The target is the Thoeris protein ThsB, a TIR-like domain-containing protein from an unclassified Candidatus Margulisiibacteriota bacterium.

Target sequence: MKNKTLYCSYYYKHRSEYDNITKIYAGTGSLSIQNKDFCEDNPRKLLTQMQLEIQNYMNPADTLVMLIEDDTHNKGLAQFMINYAAQKDKEVVAIFLPGKALCKIPPALIDLNFKRYKKLSLIKYDDESIIDSLNGIYSWDD

Starting nanobody, numbered sequentially along the chain: QVQLQESGGGLVQAGGSLRLSCAASGSIISNDLVGWYRQAPGKQREFVAISFDENIQYAGSVKGRFTISRDNAKNTVYLQMNSLEPEDTAVYYCNVLRRKNNYWGQGTQVTVSA

Computed backbone of the complex, before any changes:
Amino acid sequence: MKNKTLYCSYYYKHRSEYDNITKIYAGTGSLSIQNKDFCEDNPRKLLTQMQLEIQNYMNPADTLVMLIEDDTHNKGLAQFMINYAAQKDKEVVAIFLPGKALCKIPPALIDLNFKRYKKLSLIKYDDESIIDSLNGIYSWDD
Amino acid sequence: QVQLQESGGGLVQAGGSLRLSCAASGSIISNDLVGWYRQAPGKQREFVAISFDENIQYAGSVKGRFTISRDNAKNTVYLQMNSLEPEDTAVYYCNVLRRKNNYWGQGTQVTVSA
Repeated sequence: MKNKTLYCSYYYKHRSEYDNITKIYAGTGSLSIQNKDFCEDNPRKLLTQMQLEIQNYMNPADTLVMLIEDDTHNKGLAQFMINYAAQKDKEVVAIFLPGKALCKIPPALIDLNFKRYKKLSLIKYDDESIIDSLNGIYSWDD
Repeated sequence: QVQLQESGGGLVQAGGSLRLSCAASGSIISNDLVGWYRQAPGKQREFVAISFDENIQYAGSVKGRFTISRDNAKNTVYLQMNSLEPEDTAVYYCNVLRRKNNYWGQGTQVTVSA
């Protein structure tokens, strides 16, 4: 198993889903996870300050894990994280949260998919899909 | 390698209907993210519809007019397009993503005349 450092992007109201990912990640033998809840409407921080903090936390990470919910497609910080991860050749794993059947896909993910970014995974929130994506297991008529 | 082949495009008058099909050379499963994207000349590309398991999403511009469906037994994804408008004119691409295996068709032209 490879050691990976994950940067997990989620809104604090989804901390139970984040906690489950940390349990799954620990069970795969990976040793480190970093996360930061960044919200564009934080009245105490400038957007540029938040972008710099995100870069500092993401730089050592191998993988961006982003939990997708109803409002994610409207958030400039979400688009910034996705684009920055791809610019730095990091894995991007977007996980659609339970009950988000009509959730819009963030535009930056659509762009990466159309450009055929090789380290992109869009999955539903379930334990098997999360395990497979974190371990890099791929199967398609092999 | 999985290959995707779109069909069903063509010329249609505004208000008309078309059904696009995307045949896959390999099995499509419920956890595959399947979708349709389009790109008009000189415009940004956009998704049209996606489906994964029970989750179905449409672009706002096509919601209520377009329906994505799939038949996993036939390894085929469909896009039913009703009430077509000239603004729907584009090359339509089929896409299947299974984790990091991202497959695209070559595209099919849809032209909607006024």

Every structure and every binding effect described here is computed from models, and none has been tested at the bench.

## Round 1

Four edits go in together: Asp32 to Asn in CDR1, Asp53 to Ser and Gln57 to Leu in CDR2, and Arg99 to Ile in CDR3. In the starting design, Asp32 only grazes the target's Trp140. Asp53 forms a salt bridge with the target's Lys124, Gln57 rests on Lys104, and Arg99 lies against Asp132 and Tyr138.

The variant scores far below the starting design, which remains the best design so far. The model finds no reliable placement for it, so there are no new contacts to read. Losing the charge pair between Asp53 and Lys124 may contribute, but the four edits cannot be separated.

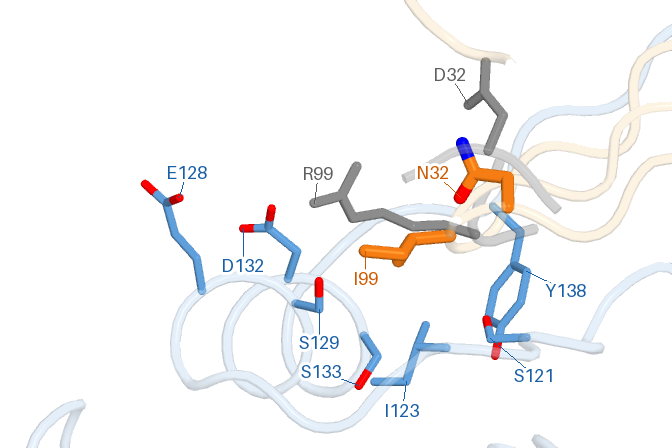
Arg99 to Ile and Asp32 to Asn, old side chains in gray and new ones in orange, near the target's Ser121, Asp132, Ser133 and Tyr138 in blue. Here and below, any dashes link polar atoms that lie close in one sampled model; a bond that most other predictions lack is treated as absent in the text.

## Round 2

The edits are Ile29 to Arg and Leu33 to Phe in CDR1, with Arg99 to Asn and Asn101 to Met in CDR3. Ile29 has no steady partner on the target. Leu33 packs against Leu122, Arg99 lies on Asp132 and Tyr138, and Asn101 makes only slight contact with Tyr138, Ser139 and Trp140.

This set comes out ahead in the prediction, and all four edits are carried forward. Arg29 now pairs with the target's Asp142, and Phe33 reaches Phe96 and Ile105 as well as Leu122. Asn99 hydrogen-bonds to Ser121 and Ser133 and touches Ile123, while Met101 packs on Tyr138 and Trp140. A likely reason is the broader nonpolar contact, though the gain belongs to the set as a whole.

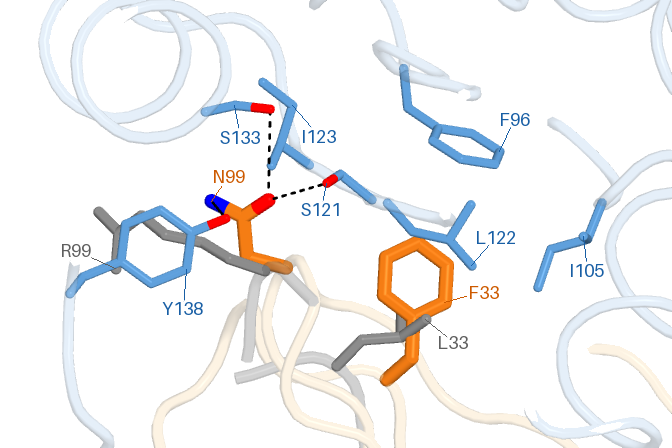
Arg99 to Asn and Leu33 to Phe, beside the target's Phe96, Ile105, Ser121, Leu122 and Ser133.

## Round 3

A single edit: Tyr103 to His, late in CDR3, where the tyrosine lightly touches the target's Trp140.

The prediction barely moves. The variant scores level with the best design so far, which stays as it is, with Tyr103. His103 still packs on Trp140, probably because it too offers a flat aromatic ring. Elsewhere, Phe33 gains Ile123 and Phe52 gains Ile105, but the binder's Arg45 ends up near the target's Arg116, a pairing of like charges.

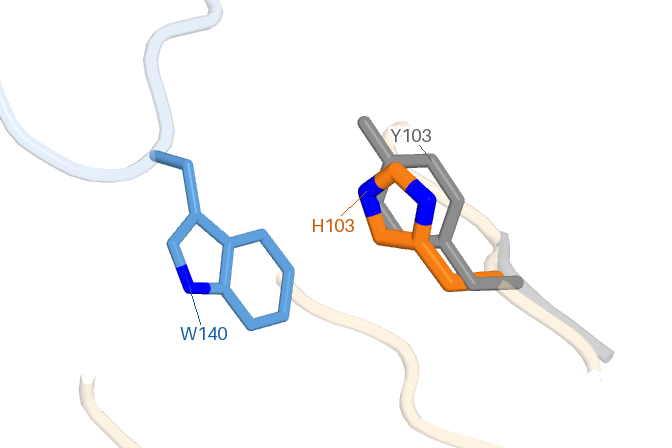
Tyr103 to His, next to the target's Trp140.

## Round 4

Two edits: Ser27 to Asn in CDR1 and Phe52 to Trp in CDR2. Ser27 has no steady contact, while Phe52 packs on the target's Phe96 and Lys124.

The pair is predicted to bind more tightly, and both edits join the best design so far. Trp52 now covers Phe96, Cys103 and Ile105, and the backbone of Asn27 hydrogen-bonds to Trp140. There is a cost nearby: Asn55 loses its contact with Ala101 and its hydrogen bond to the backbone of Cys103. The larger aromatic surface at 52 plausibly helps, but the round does not separate it from the edit at 27.

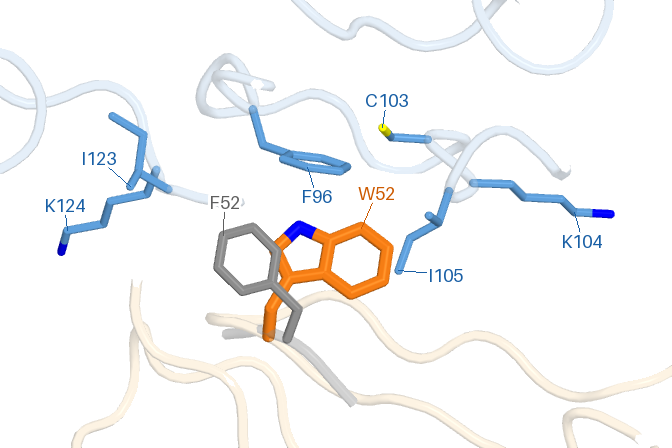
Phe52 to Trp, among the target's Phe96, Cys103, Ile105 and Lys124.

## Round 5

Four edits arrive at once: Phe33 to Tyr in CDR1, and Leu97 to Asn, Met101 to Gln and Tyr103 to Lys in CDR3. Phe33 sits among the target's Phe96, Ile105, Leu122 and Ile123. Leu97 packs on Leu122, Met101 on Tyr138, Ser139 and Trp140, and Tyr103 on Trp140.

The result falls far behind in the prediction, and none of the edits is kept. Tyr33 loses Phe96 and Ile123, Asn97 trades its nonpolar contact for a hydrogen bond to Asn113, and Lys103 hardly meets Trp140. Gln101 keeps Tyr138 and Trp140. All four changes add polarity to largely nonpolar surroundings, which may explain the drop without showing which edit matters most.

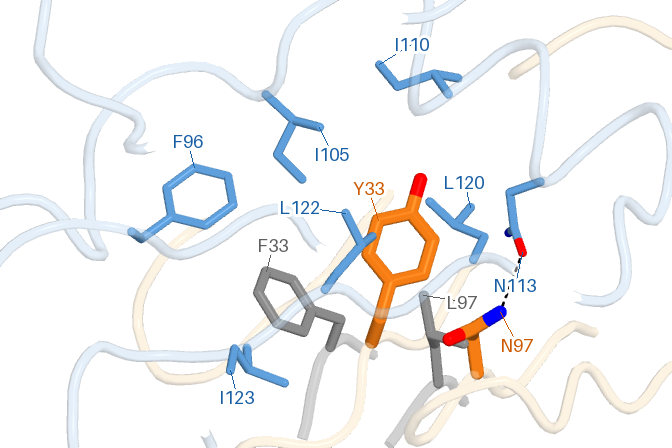
Phe33 to Tyr and Leu97 to Asn, near the target's Phe96, Ile105, Asn113, Leu122 and Ile123.

## Round 6

Here Phe33 becomes Ile and Asn99 becomes Asp. Phe33 fills the same nonpolar patch as before. Asn99, in CDR3, hydrogen-bonds to the target's Ser121 and Ser133, shares a backbone-to-backbone hydrogen bond with Leu122, and touches Ile123 and Tyr138.

The double variant scores far below the best design so far, which is unchanged. No dependable pose emerges. Isoleucine lacks the aromatic ring of Phe33, and aspartate puts a negative charge where a neutral side chain had served; either change, or both, could be to blame.

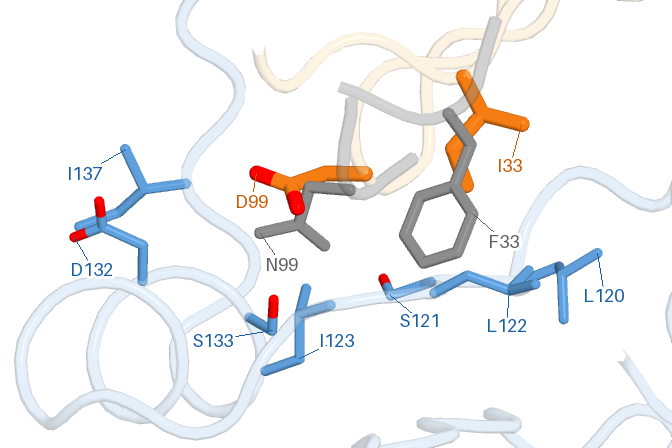
Asn99 to Asp and Phe33 to Ile, around the target's Ser121, Leu122, Ile123 and Ser133.

## Round 7

The edits are Phe33 to Val, Val96 to Pro, Lys100 to Leu and Tyr103 to Thr. Val96 and Tyr103 both pack on the target's Trp140. Lys100, in CDR3, forms a salt bridge with Glu91 and also touches Ser121 and Tyr138.

Far weaker binding is predicted, so the best design so far stands. The model cannot place this variant with confidence. Three of the four edits shrink a side chain that touches the target, and lost contact area is a reasonable suspect, but no single edit can be held responsible.

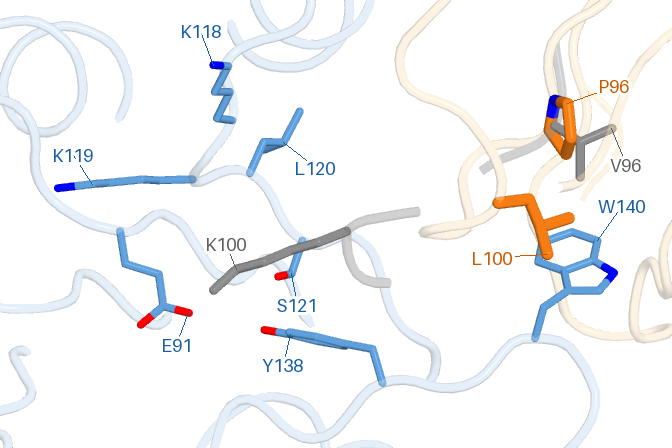
Lys100 to Leu and Val96 to Pro, with the variant laid onto the earlier design's pose, near the target's Glu91, Ser121, Tyr138 and Trp140.

## Round 8

Position 100 is edited again, this time alone: Lys100 to Phe. The lysine's salt bridge with Glu91 is at stake, along with its contacts to Ser121 and Tyr138.

The variant scores above the best design so far and replaces it. Phe100 gives up the salt bridge but still packs on Glu91, Ser121 and Tyr138, and it adds Lys119, Leu120 and Ser133. As this is the only edit, the gain can be assigned to it; broader packing by the aromatic ring seems to outweigh the lost charge pair.

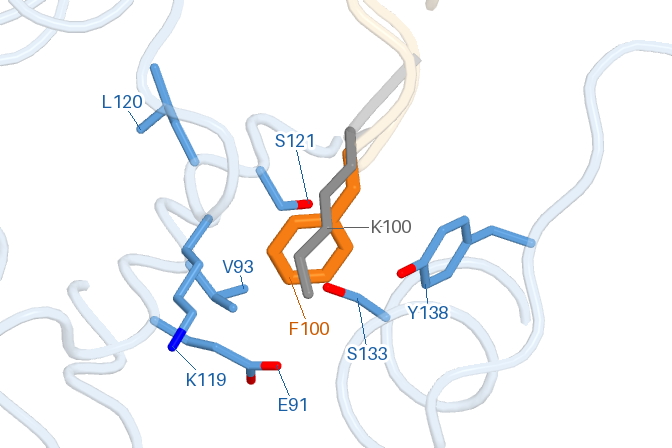
Lys100 to Phe, amid the target's Glu91, Lys119, Leu120, Ser133 and Tyr138.

## Round 9

Four edits: Asp32 to Arg, Phe33 to Pro, Leu97 to Gly and Tyr103 to Trp. Asp32 hardly touches Trp140, Phe33 and Leu97 cover the nonpolar patch around Leu122, and Tyr103 packs on Trp140.

In the prediction this comes out far behind, and nothing is carried forward. The whole pose shifts. Trp103 keeps its hold on Trp140, but positions 32, 33 and 97 have no steady contact, and Asn31, Ile50 and Trp52 each lose one as well. Proline and glycine offer too little side chain to replace Phe33 and Leu97, which may be why the patch is left uncovered.

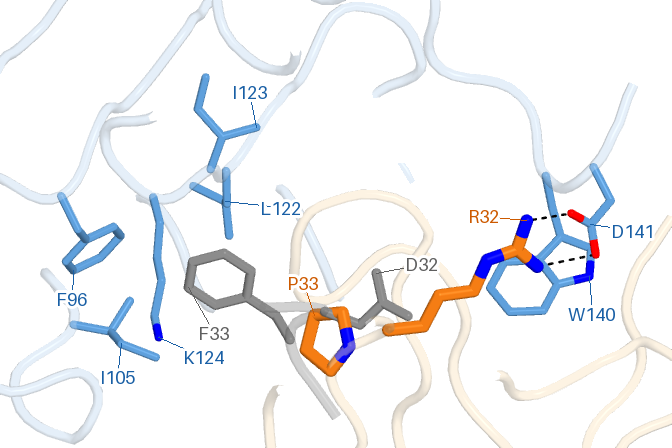
Phe33 to Pro and Asp32 to Arg, near the target's Phe96, Ile105, Leu122 and Trp140.

## Round 10

The edits are Gly26 to Tyr and Asn31 to Val in CDR1, Ile50 to Tyr in CDR2, and Tyr103 to Leu in CDR3. Gly26 just brushes Trp140, Asn31 packs on Lys124, Ile50 on Ile105, and Tyr103 on Trp140.

The set is predicted to bind far more weakly, and the best design so far holds. Some new contacts look favorable: Tyr26 packs on Trp140, and the side chain of Tyr50 hydrogen-bonds to the backbone of Ile105 while touching Ile110. Yet Val31 loses Lys124, Phe33 loses Phe96 and Ile123, and Trp52 swaps Cys103 for Leu122, Ile123 and Lys124. The added bulk at 50 may disturb its neighbors, though the contacts do not settle the matter.

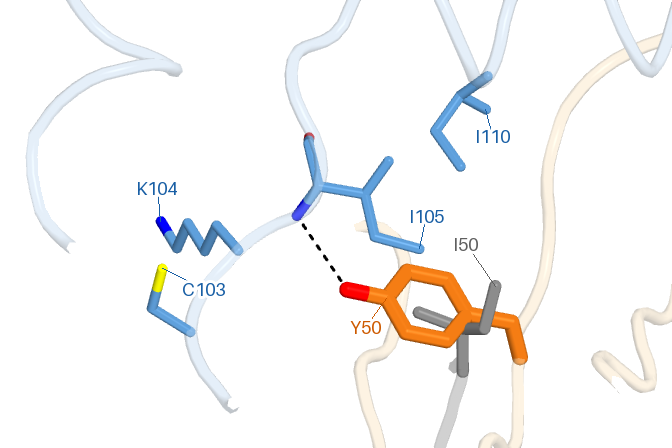
Ile50 to Tyr, against the target's Cys103, Ile105 and Ile110.

## Round 11

This round combines Asn31 to Lys, Gln57 to Asp, Asn95 to Gln and Arg98 to Leu. Asn31 packs on Lys124. The side chain of Gln57 hydrogen-bonds to the backbone of Ile105, Asn95 hydrogen-bonds to Asn113, and Arg98 packs on Trp140 while its side chain hydrogen-bonds to that residue's backbone.

The score drops far below the best design so far, which is kept. No trustworthy placement is found. Lys31 would bring a positive charge toward the target's Lys124, one possible source of trouble among four.

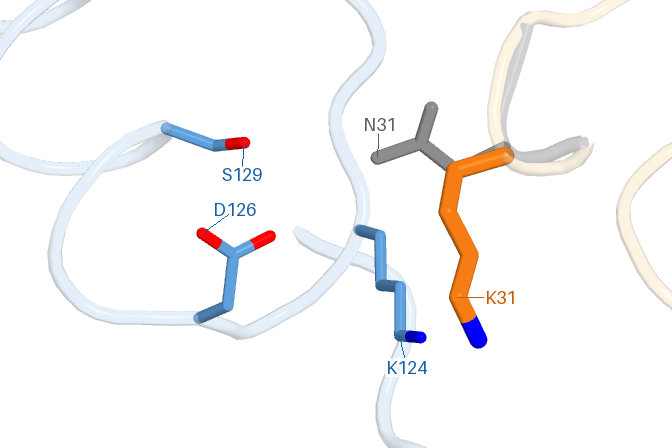
Asn31 to Lys, with the variant laid onto the earlier design's pose, near the target's Lys124, Asp126 and Ser129.

## Round 12

Only one residue changes: Arg98 to Lys, in CDR3, testing the arginine that packs on Trp140 and hydrogen-bonds to its backbone.

The variant comes out plainly behind, so Arg98 stays. Lys98 still packs on Trp140 but loses the hydrogen bond. Asn99 also loses its backbone bond with Leu122 and its contact with Ile123, and Asp53 no longer packs on Lys124. Since both side chains are positively charged, the lost hydrogen bond is a likelier cause than charge.

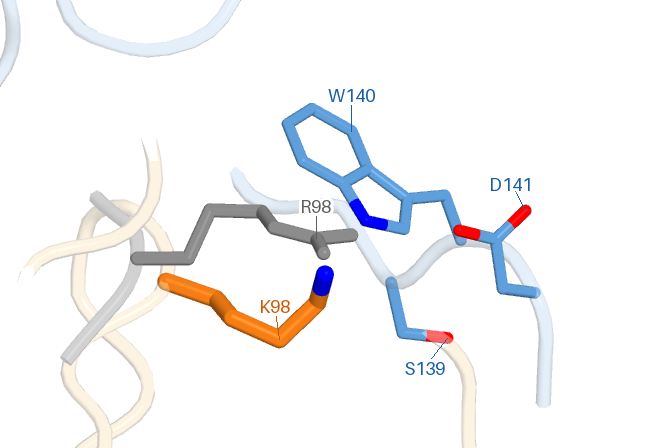
Arg98 to Lys, beside the target's Ser139, Trp140 and Asp141.

## Round 13

Arg98 to Lys returns, now joined by Asn27 to Ser. The backbone of Asn27 hydrogen-bonds to Trp140.

Together they score far below the best design so far, a larger drop than Lys98 gives alone, and neither is adopted. Ser27 only skims Trp140 and Asp141, and Lys98 again packs without its hydrogen bond. Asn99 loses its bonds to Leu122 and Ser133. The extra loss suggests that Asn27 helps, at least when Lys98 is present.

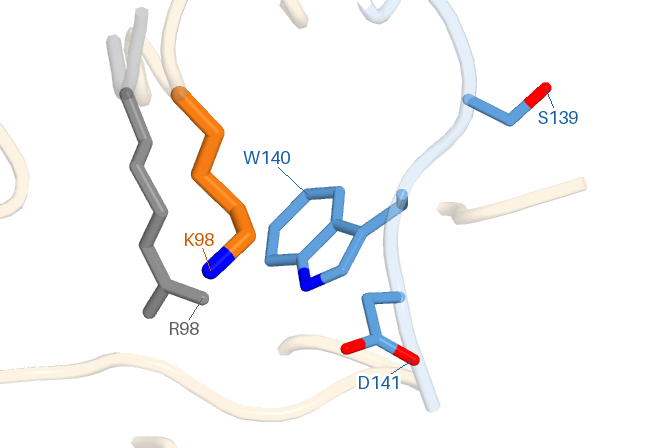
Arg98 to Lys in this double variant, near the target's Ser139, Trp140 and Asp141.

## Round 14

Four edits: Asn27 to Tyr, Phe33 to Leu, Asn95 to Asp and Leu97 to Phe. They touch the backbone bond to Trp140, the nonpolar patch around Leu122, and the hydrogen bond from Asn95 to Asn113.

The variant is predicted to bind far more weakly, and the best design so far is unchanged. The model gives no settled pose. Leu33 is smaller than phenylalanine and has no ring, which could cost contact, but the blame cannot be divided among the four.

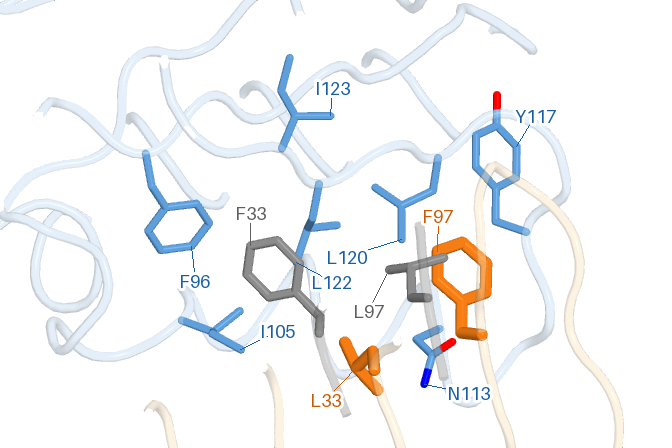
Phe33 to Leu and Leu97 to Phe, by the target's Phe96, Ile105, Leu122 and Ile123.

## Round 15

Arg98 to Lys appears once more, paired with Asp53 to Phe. Asp53 holds its salt bridge with Lys124.

The pair lands far behind in the prediction, again further than Lys98 alone, and is set aside. Its pose is unreliable. Phenylalanine cannot pair with the positive charge of Lys124, a likely reason for the additional loss.

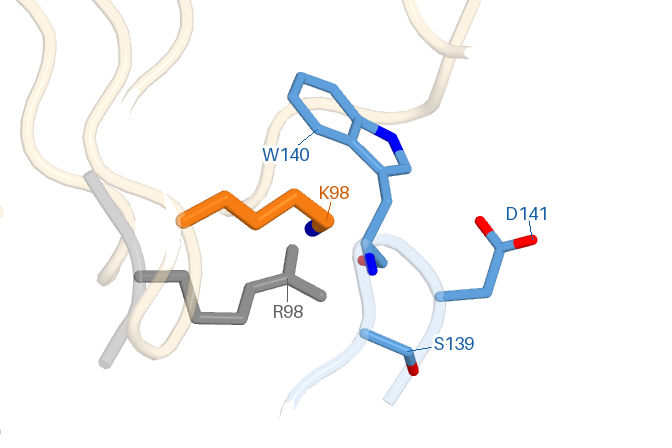
Arg98 to Lys in the variant that also changes Asp53, near the target's Ser139, Trp140 and Asp141.

## Round 16

The edits are Phe33 to Leu, Arg98 to Trp, Phe100 to Trp and Asn102 to Ile. Phe100 packs broadly from Glu91 to Tyr138, and Asn102 hydrogen-bonds to Asn113, including its backbone.

The variant scores far below the best design so far, which does not change. No firm placement results. Ile102 cannot make side-chain hydrogen bonds, so the link to Asn113 would be lost, but the other three edits may matter as much.

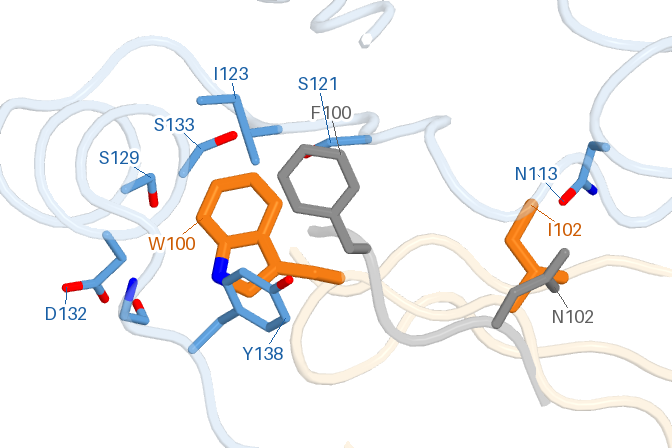
Phe100 to Trp and Asn102 to Ile, with the variant laid onto the earlier design's pose, near the target's Asn113, Ser121, Ser133 and Tyr138.

## What this target wants from a binder

The overall best is the design from round 8, predicted to bind far more tightly than the starting nanobody.

Final sequence: QVQLQESGGGLVQAGGSLRLSCAASGNIRSNDFVGWYRQAPGKQREFVAISWDENIQYAGSVKGRFTISRDNAKNTVYLQMNSLEPEDTAVYYCNVLRNFMNYWGQGTQVTVSA

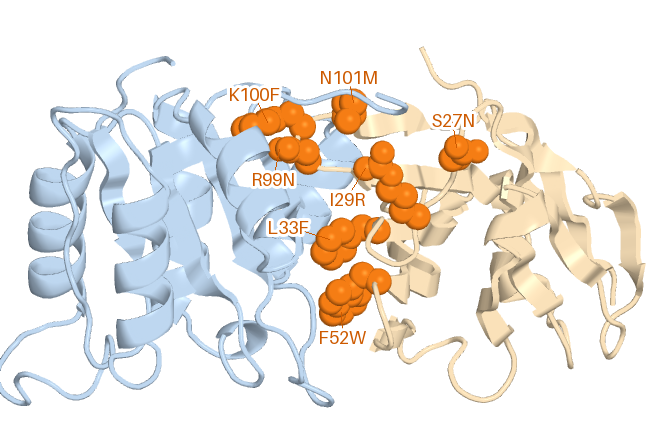
The whole final complex, with the target in pale blue, the binder in pale orange, and the side chains that differ from the start as orange spheres.

The predictions favor a binder that covers the nonpolar patch of Phe96, Ile105, Leu122 and Ile123 with large side chains. Phe33, Trp52 and Leu97 do this in the final design. Every replacement of Phe33 fails, though always alongside other edits, so its own weight remains uncertain.

At 100, an aromatic ring is the best-supported choice: phenylalanine beats lysine in a clean comparison. Leucine and tryptophan there appear only in losing combinations. Next to it, neutral Asn99 suits Ser121 and Ser133, while aspartate fares badly in a pair.

Around Trp140, arginine at 98 is favored over lysine, which packs but loses a hydrogen bond. Position 103 accepts histidine in place of tyrosine with little change. Asn27 also seems useful, through its backbone.

Polar and charged partners matter at the edges. The predictions favor keeping Asp53 opposite Lys124, and Asn95 and Asn102 near Asn113, although the last two are tested only within larger sets. Arg29 came in with a winning set, but its pairing with Asp142 is absent from the final contacts, so its value is unclear.

What to avoid, on this evidence, is polar or undersized side chains over the nonpolar patch, the loss of the negative charge facing Lys124, and several simultaneous changes to residues already in good contact.